# Side-chain replacements in a nanobody against an anti-anti-sigma factor

The surface covered by this nanobody is almost entirely helical, combining leucine and isoleucine side chains with charged and polar groups. It belongs to an anti-anti-sigma regulatory factor (antagonist of anti-sigma factor) from Acidobacteriota.

Target sequence: MERLPSGGRQEPPGMTEAAVVYAGNYLNRLSGERIERECRLRLEAGCRTLIVNFRDTELVNSIGISILLGIIDIAQQYNASVTFAEVNAQTAALFEMLGLTRYVSLVQGESATNGPRPIWPMDC

Starting nanobody, 115 residues: QVQLVESGGALVQPGGSLRLSCAASGFTVSKHFMRWYRQAPGKEREWVAGMAAIGAFTSYEDSVKGRFTISRDDARNTVYLQMNSLKPEDTAVYYCNVFLSREYWGQGTQVTVSS

Modelled complex:
């Protein structure tokens, strides 16, 4: 019963594919369930690099945090990596205090959230 | 084979307590995000409580905070929902949930709170 991912059984040759999912302004039960569902669909379709982007995120509640931890758990089942990107300093400090950085790469935002969404090299 | 089996549902009076159990097989409970949902007659299934593997972080729907406690027993591979100060509005079928390669649900256990 293994599950085999599509495609890349040999070592990746520096691949930069990623699924980018945006957390939205307020990460709570509703928005959390939305991004969790989106992450699940991308993993089921074969993606193994997830980026949850917090550019527009101003607030995160405890249910939202629980769902993020659930996303990490699901990604681990698929041997997928998770990055929390563009996290503001306040939210990053919270995630570090909760120990999430042991399980995900965390990239803090360097500038105000303006302009178009970042373009990732390849979308899963 | 992944399986979730809920038990412990009963008829209780308002103010009473119950403990629900979710016995899991086919995976290790402590390594996954375990959730309880409930569904009252004529309503959509709603999230009640969750426990993440990381740090055993727990969270609750507002209407049950302070009354319900999710916990787990790793040796028995079982998740619990301790329900105190039960109210008639807690009447529902309670379901255990996990997402692995896909989403898995138990068959549910009926809780009825009635005077």
């Amino acid at each position: 019963m293994e599950r085999l991912p599509s495609g890349g059984r040999q070592e990746p040759p520096g691949m930069t594919e990623a699924a980018v999912v945006y957390a939205g302004n307020y990460l709570n039960r509703l928005s959390g369930e939305r991004i969790e569902r989106e992450c699940r669909l991308r993993l089921e379709a074969g993606c193994r690099t997830l980026i949850v982007n917090f550019r527009d995120t101003e607030l995160v509640n405890s249910i939202g945090i629980s769902i993020l931890l659930g996303i990490i758990d699901i990604a681990q089942q698929y041997n997928a990596s998770v990055t929390f990107a563009e996290v503001n300093a306040q939210t990053a400090a919270l995630f570090e205090m909760l120990g999430l950085t042991r399980y995900v790469s965390l990239v803090q935002g360097e500038s105000a959230t303006n302009g178009p969404r970042p373009i990732w090299p390849m979308d899963c | 084979q992944v399986q979730l089996v809920e038990s412990g549902g009963a008829l209780v009076q308002p103010g009473g307590s119950l403990r629900l159990s979710c016995a899991a097989s086919g995976f290790t409970v402590s390594k996954h995000f375990m959730r309880w949902y409930r569904q009252a007659p004529g309503k959509e299934r709603e999230w009640v409580a969750g426990m993440a593997a990381i740090g055993a972080f727990t969270s609750y729907e507002d209407s049950v905070k302070g009354r319900f406690t999710i916990s787990r027993d790793d040796a028995r591979n079982t998740v619990y929902l301790q329900m105190n100060s039960l109210k008639p509005e807690d009447t529902a079928v309670y379901y255990c949930n996990v997402f692995l390669s896909r989403e898995y649900w138990g068959q549910g256990t009926q809780v009825t709170v009635s005077s």

Numbering is sequential along each chain and follows no antibody scheme. All structures and outcomes are computed, so statements about binding describe a predicted interface that no experiment has tested. Each trial makes one replacement in the template, the best design up to that point.

## Trial 1: I to H at position 54

With I replaced by H at position 54 in CDR2, the variant underperforms the template in silico. I54 rests against the target's L69, I72 and Y103, whereas the histidine variant cannot be placed with confidence. A polar imidazole probably suits this hydrophobic patch poorly.

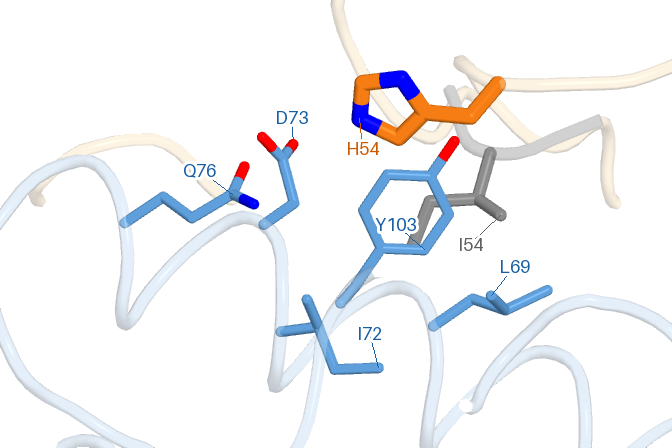
I to H at position 54, with the old side chain in gray, the new one in orange, and target residues including L69, I72 and Y103 in blue. These views use one predicted model apiece and draw its polar contacts as dashes; a bond that most other predictions lack is treated as absent in the text.

## Trial 2: S to D at position 59

Replacing S with D at position 59 in CDR2 is expected to give a weaker binder. The serine lies against the target's S62 and I63 and hydrogen-bonds to its S66; aspartate yields no reliable pose. A larger, charged group may be hard to accommodate so close to the helix.

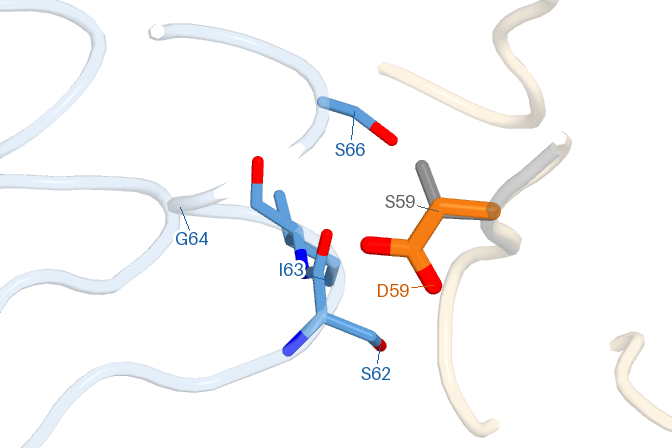
S to D at position 59, overlaid on the template's pose beside target S62, I63 and S66.

## Trial 3: F to N at position 99

The replacement of F with N at position 99 in CDR3 underperforms in silico. F99 contacts target R40 and I74 and makes a backbone hydrogen bond to Q77, but the variant's placement is uncertain. The small, polar amide plausibly lacks the nonpolar surface needed to cover I74.

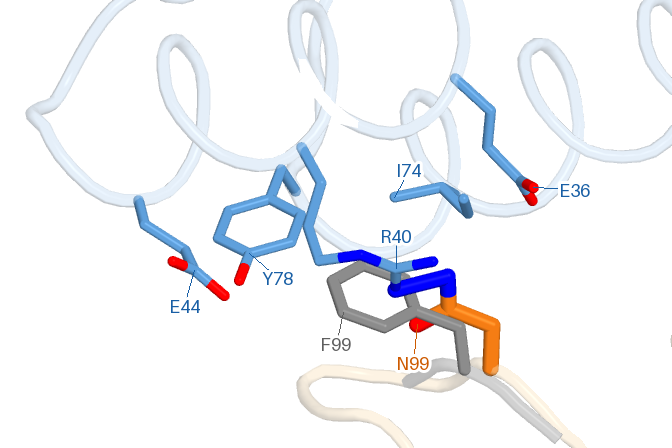
F to N at position 99, near target R40, I74 and Y78.

## Trial 4: A to V at position 53

Changing A to V at position 53 in CDR2 leaves predicted binding about the same. Alanine only grazes target D73, while valine packs against it. Extra hydrocarbon beside a carboxylate apparently offers little, and the template keeps alanine.

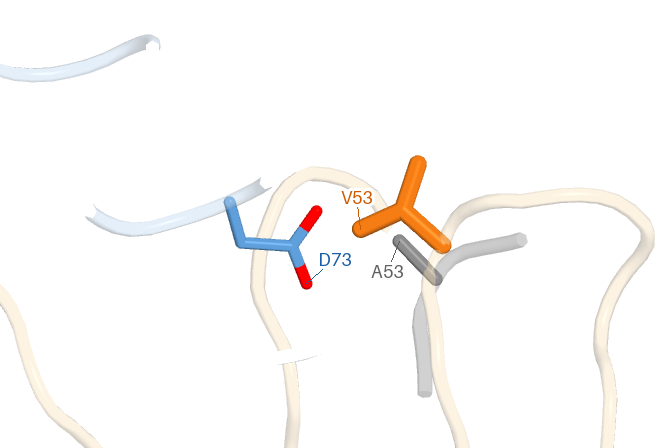
A to V at position 53, beside target D73.

## Trial 5: S to G at position 101

A weaker binder is expected when S changes to G at position 101 in CDR3. The serine makes a backbone hydrogen bond to target Y78, and no dependable pose emerges with glycine. Since glycine retains the backbone groups, the cost may come from added loop flexibility.

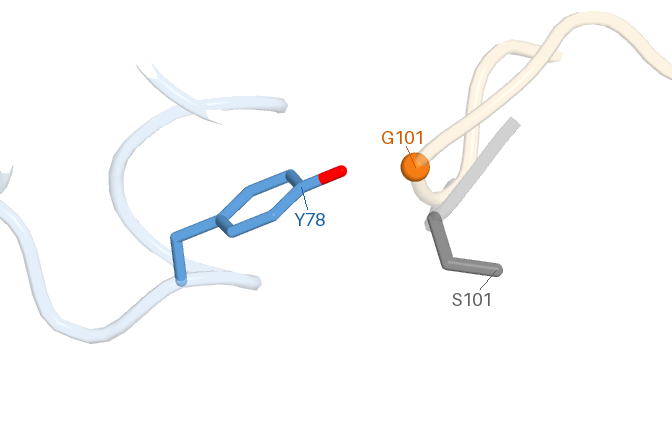
S to G at position 101, overlaid on the template's pose beside target Y78.

## Trial 6: F to Y at position 57

The variant with F changed to Y at position 57 in CDR2 outperforms the template by a wide margin in silico, and takes its place. Both rings lie against target I65, S66 and L69, so the contacts do not explain the gain. Tyrosine preserves the aromatic packing, and its hydroxyl may suit a partly exposed site.

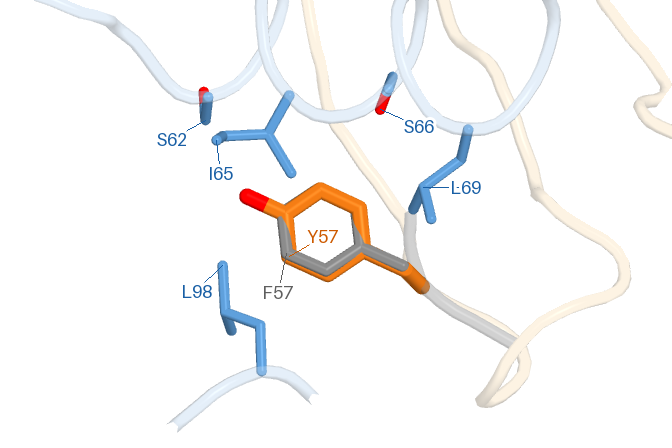
F to Y at position 57, with target I65, S66 and L69.

## Trial 7: F to L at position 99

Exchanging F for L at position 99 gives a design roughly level with the template in silico, and phenylalanine stays. Leucine keeps the contact with target I74, trades R40 for E36 and loses the backbone bond to Q77. Elsewhere, binder S101 gains packing with target Y78, and binder E103 approaches the like-charged target E36. Taken with the asparagine result, this suggests that hydrophobic bulk matters more here than aromaticity.

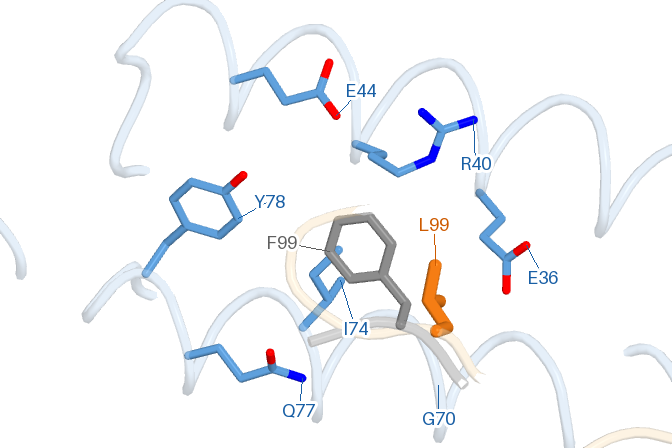
F to L at position 99, among target E36, R40, I74 and Q77.

## Trial 8: E to D at position 103

Shortening E to D at position 103 in CDR3 is expected to produce a stronger binder, and the replacement is carried forward. The glutamate, which pairs with target R40 in the starting design, makes only marginal contact with it in the template. Aspartate restores the salt bridge, perhaps because its shorter chain holds the same charge in a better position.

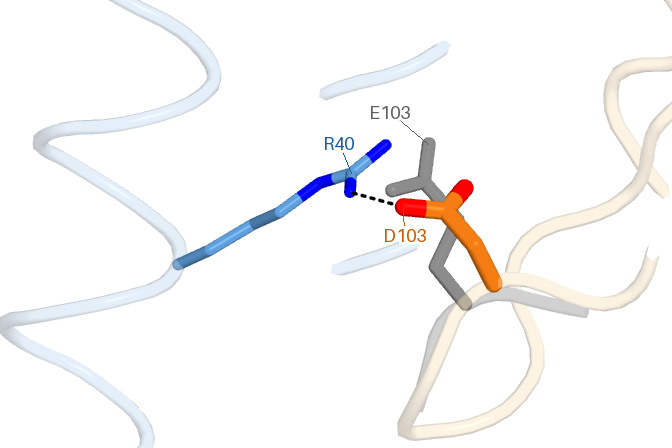
E to D at position 103, beside target R40.

## Trial 9: F to W at position 33

With F enlarged to W at position 33 in CDR1, the design outperforms in silico and becomes the template. Tryptophan retains the packing against target S66 and G70 and the backbone hydrogen bond to D73. It also reaches E36 and I67 and hydrogen-bonds to S66. Because target G70 has no side chain, it probably leaves room for the broad indole to cover more of the helix.

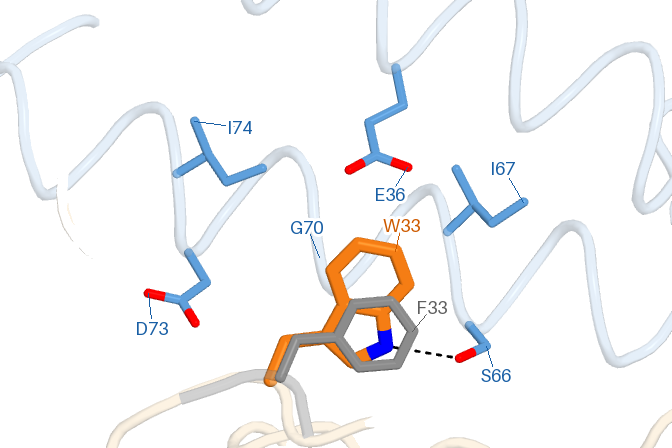
F to W at position 33, with target E36, S66, I67 and G70.

## Trial 10: H to Y at position 32

A change from H to Y at position 32 in CDR1 underperforms severely in silico. H32, initially partnered with target Q77, touches and hydrogen-bonds to target D73 in this template. The tyrosine variant has no trustworthy pose, possibly because its longer side chain cannot reproduce that geometry.

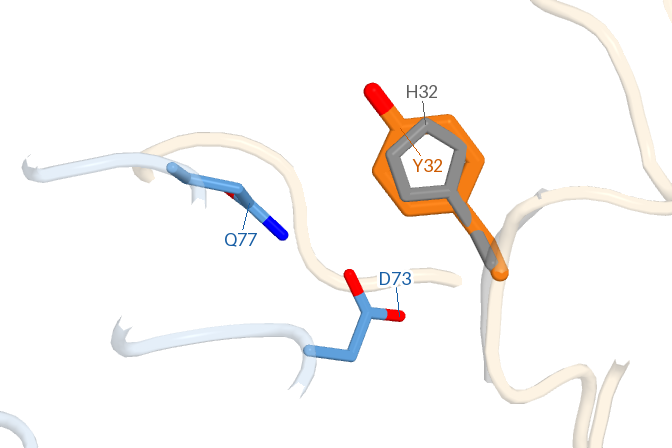
H to Y at position 32, overlaid on the template's pose near target D73 and Q77.

## Trial 11: L to T at position 100

The design with L changed to T at position 100 in CDR3 is expected to be a much weaker binder. Either residue merely brushes target Q77, so the local contact offers no explanation. Farther away, binder H32 loses its hydrogen bond to target D73, and binder W33 loses its bond and packing with target S66. Target D73 instead gains a backbone hydrogen bond with binder A53 and packing with binder I54. Leucine may therefore act indirectly, by supporting the arrangement of the loops.

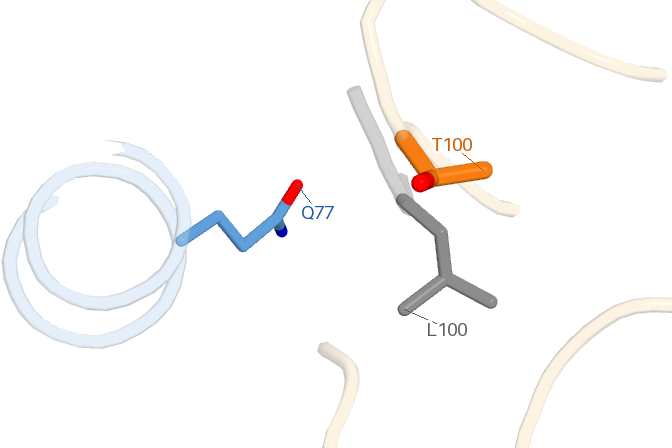
L to T at position 100, beside target Q77.

## Trial 12: S to F at position 59

In silico, the replacement of S with F at position 59 greatly underperforms the template. Serine hydrogen-bonds to target S66, while phenylalanine leaves the complex without a convincing arrangement. Its ring cannot make that bond and is probably too bulky for the site.

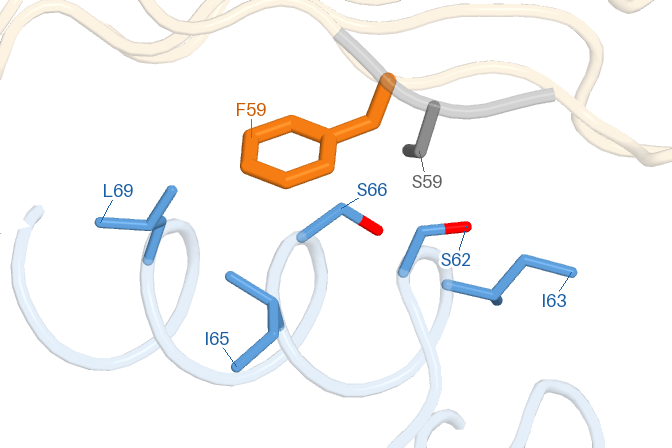
S to F at position 59, near target S62, I63 and S66.

## Trial 13: G to L at position 55

A stronger binder is expected from changing G to L at position 55 in CDR2, and this variant becomes the template. Glycine has no persistent contact with the target, whereas leucine lies against target Y103. The added hydrophobic contact seems to outweigh the loss of binder W33's hydrogen bond and packing with target S66. That loss alone is thus unlikely to explain the threonine result at position 100.

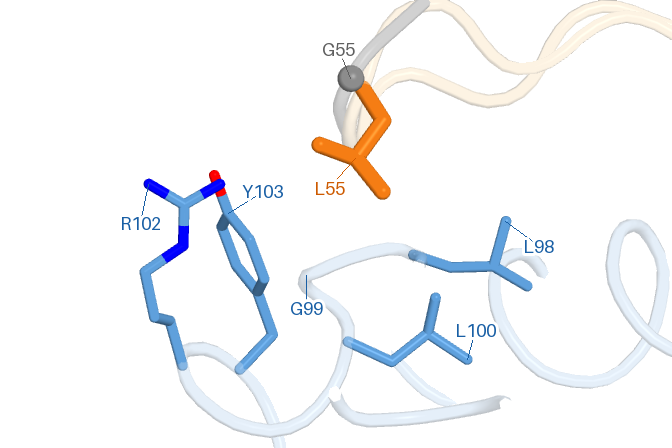
G to L at position 55, with target L98, R102 and Y103.

## Trial 14: R to Y at position 35

Replacing R with Y at position 35 in CDR1 makes the design underperform sharply in silico. R35 forms a salt bridge with target E36, despite lying near the positive target R40. Tyrosine gives no well-defined pose, suggesting that the charge pair is worth more than any relief from repulsion.

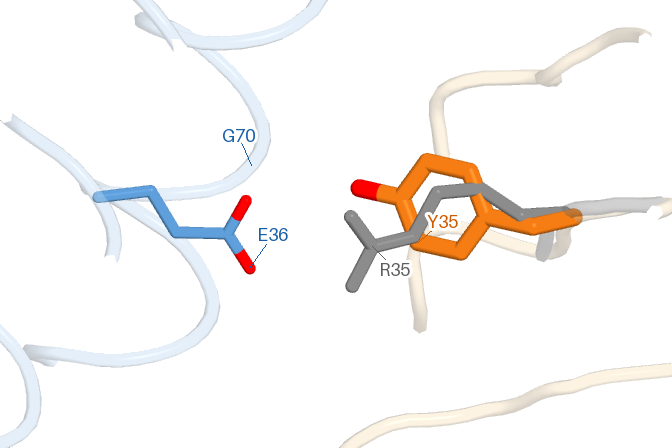
R to Y at position 35, overlaid on the template's pose near target E36 and G70.

## Trial 15: I to L at position 54

The change from I to L at position 54 is expected to weaken binding. Both isomers contact target L69, I72 and Y103. Binder W33 even recovers its bond and packing with target S66, and binder L55 reaches target L69, so the contacts do not account for the decline. With histidine also disfavored, the patch may prefer isoleucine's particular shape.

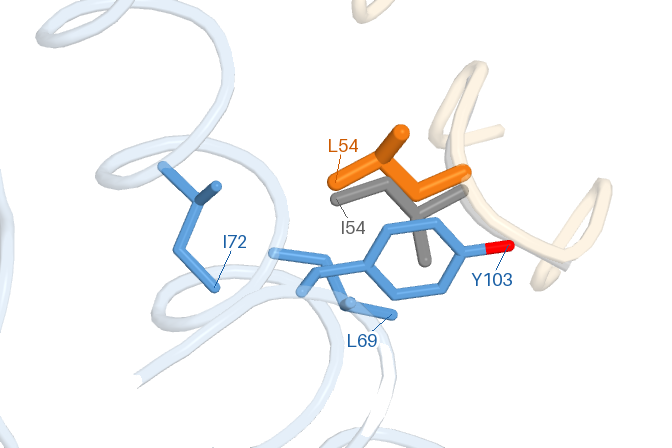
I to L at position 54, among target L69, I72 and Y103.

## Trial 16: S to R at position 59

When S changes to R at position 59, the expected result is a far weaker binder. Serine touches target I63 and hydrogen-bonds to S66, but the arginine variant cannot be reliably positioned. Acidic, aromatic and basic replacements all underperform here, which points to a need for a small, neutral hydrogen-bonding group.

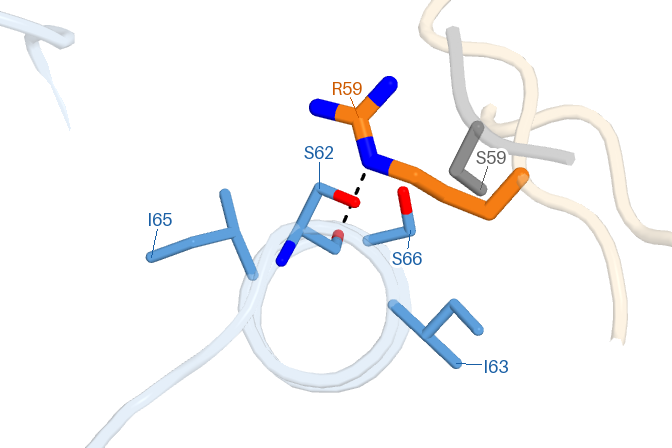
S to R at position 59, near target S62, I63, I65 and S66.

## The resulting design and the target's preferences

The best design carries F to Y at position 57, E to D at position 103, F to W at position 33 and G to L at position 55. It far outperforms the starting nanobody in silico, and its interface is predicted with confidence.

Final sequence: QVQLVESGGALVQPGGSLRLSCAASGFTVSKHWMRWYRQAPGKEREWVAGMAAILAYTSYEDSVKGRFTISRDDARNTVYLQMNSLKPEDTAVYYCNVFLSRDYWGQGTQVTVSS

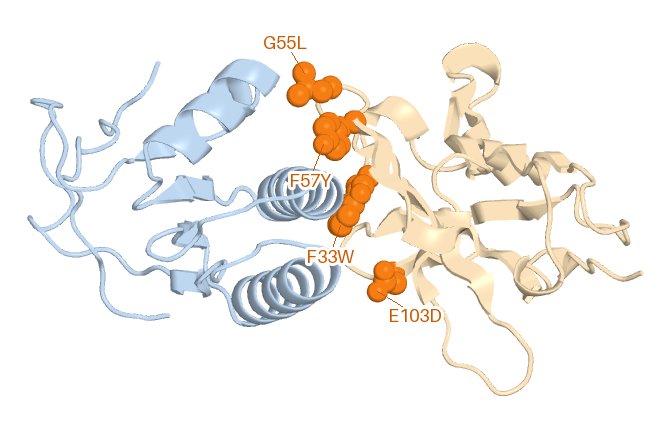
The whole final complex, with the target in pale blue, the binder in pale orange and the side chains that differ from the start as orange spheres.

The predictions favor broad aromatic cover of the target helix running through S66 and G70, with tryptophan at binder position 33 and tyrosine at 57. They also favor isoleucine at 54 against target L69, I72 and Y103, leucine at 55 against the same tyrosine, and a sizeable hydrophobic residue, phenylalanine or leucine, at 99 over target I74. Binder W47 and A52 add packing, although neither is varied.

Among polar contacts, the models prefer arginine at 35 opposite target E36, aspartate at 103 opposite target R40, histidine at 32 beside target D73 and serine at 59 beside target S66. They argue against larger or charged residues at 59, tyrosine at 32 or 35, histidine or leucine at 54, and asparagine at 99. They also favor keeping binder L100 and S101 over threonine and glycine respectively, even though L100 hardly meets the target and S101 engages it through a backbone hydrogen bond.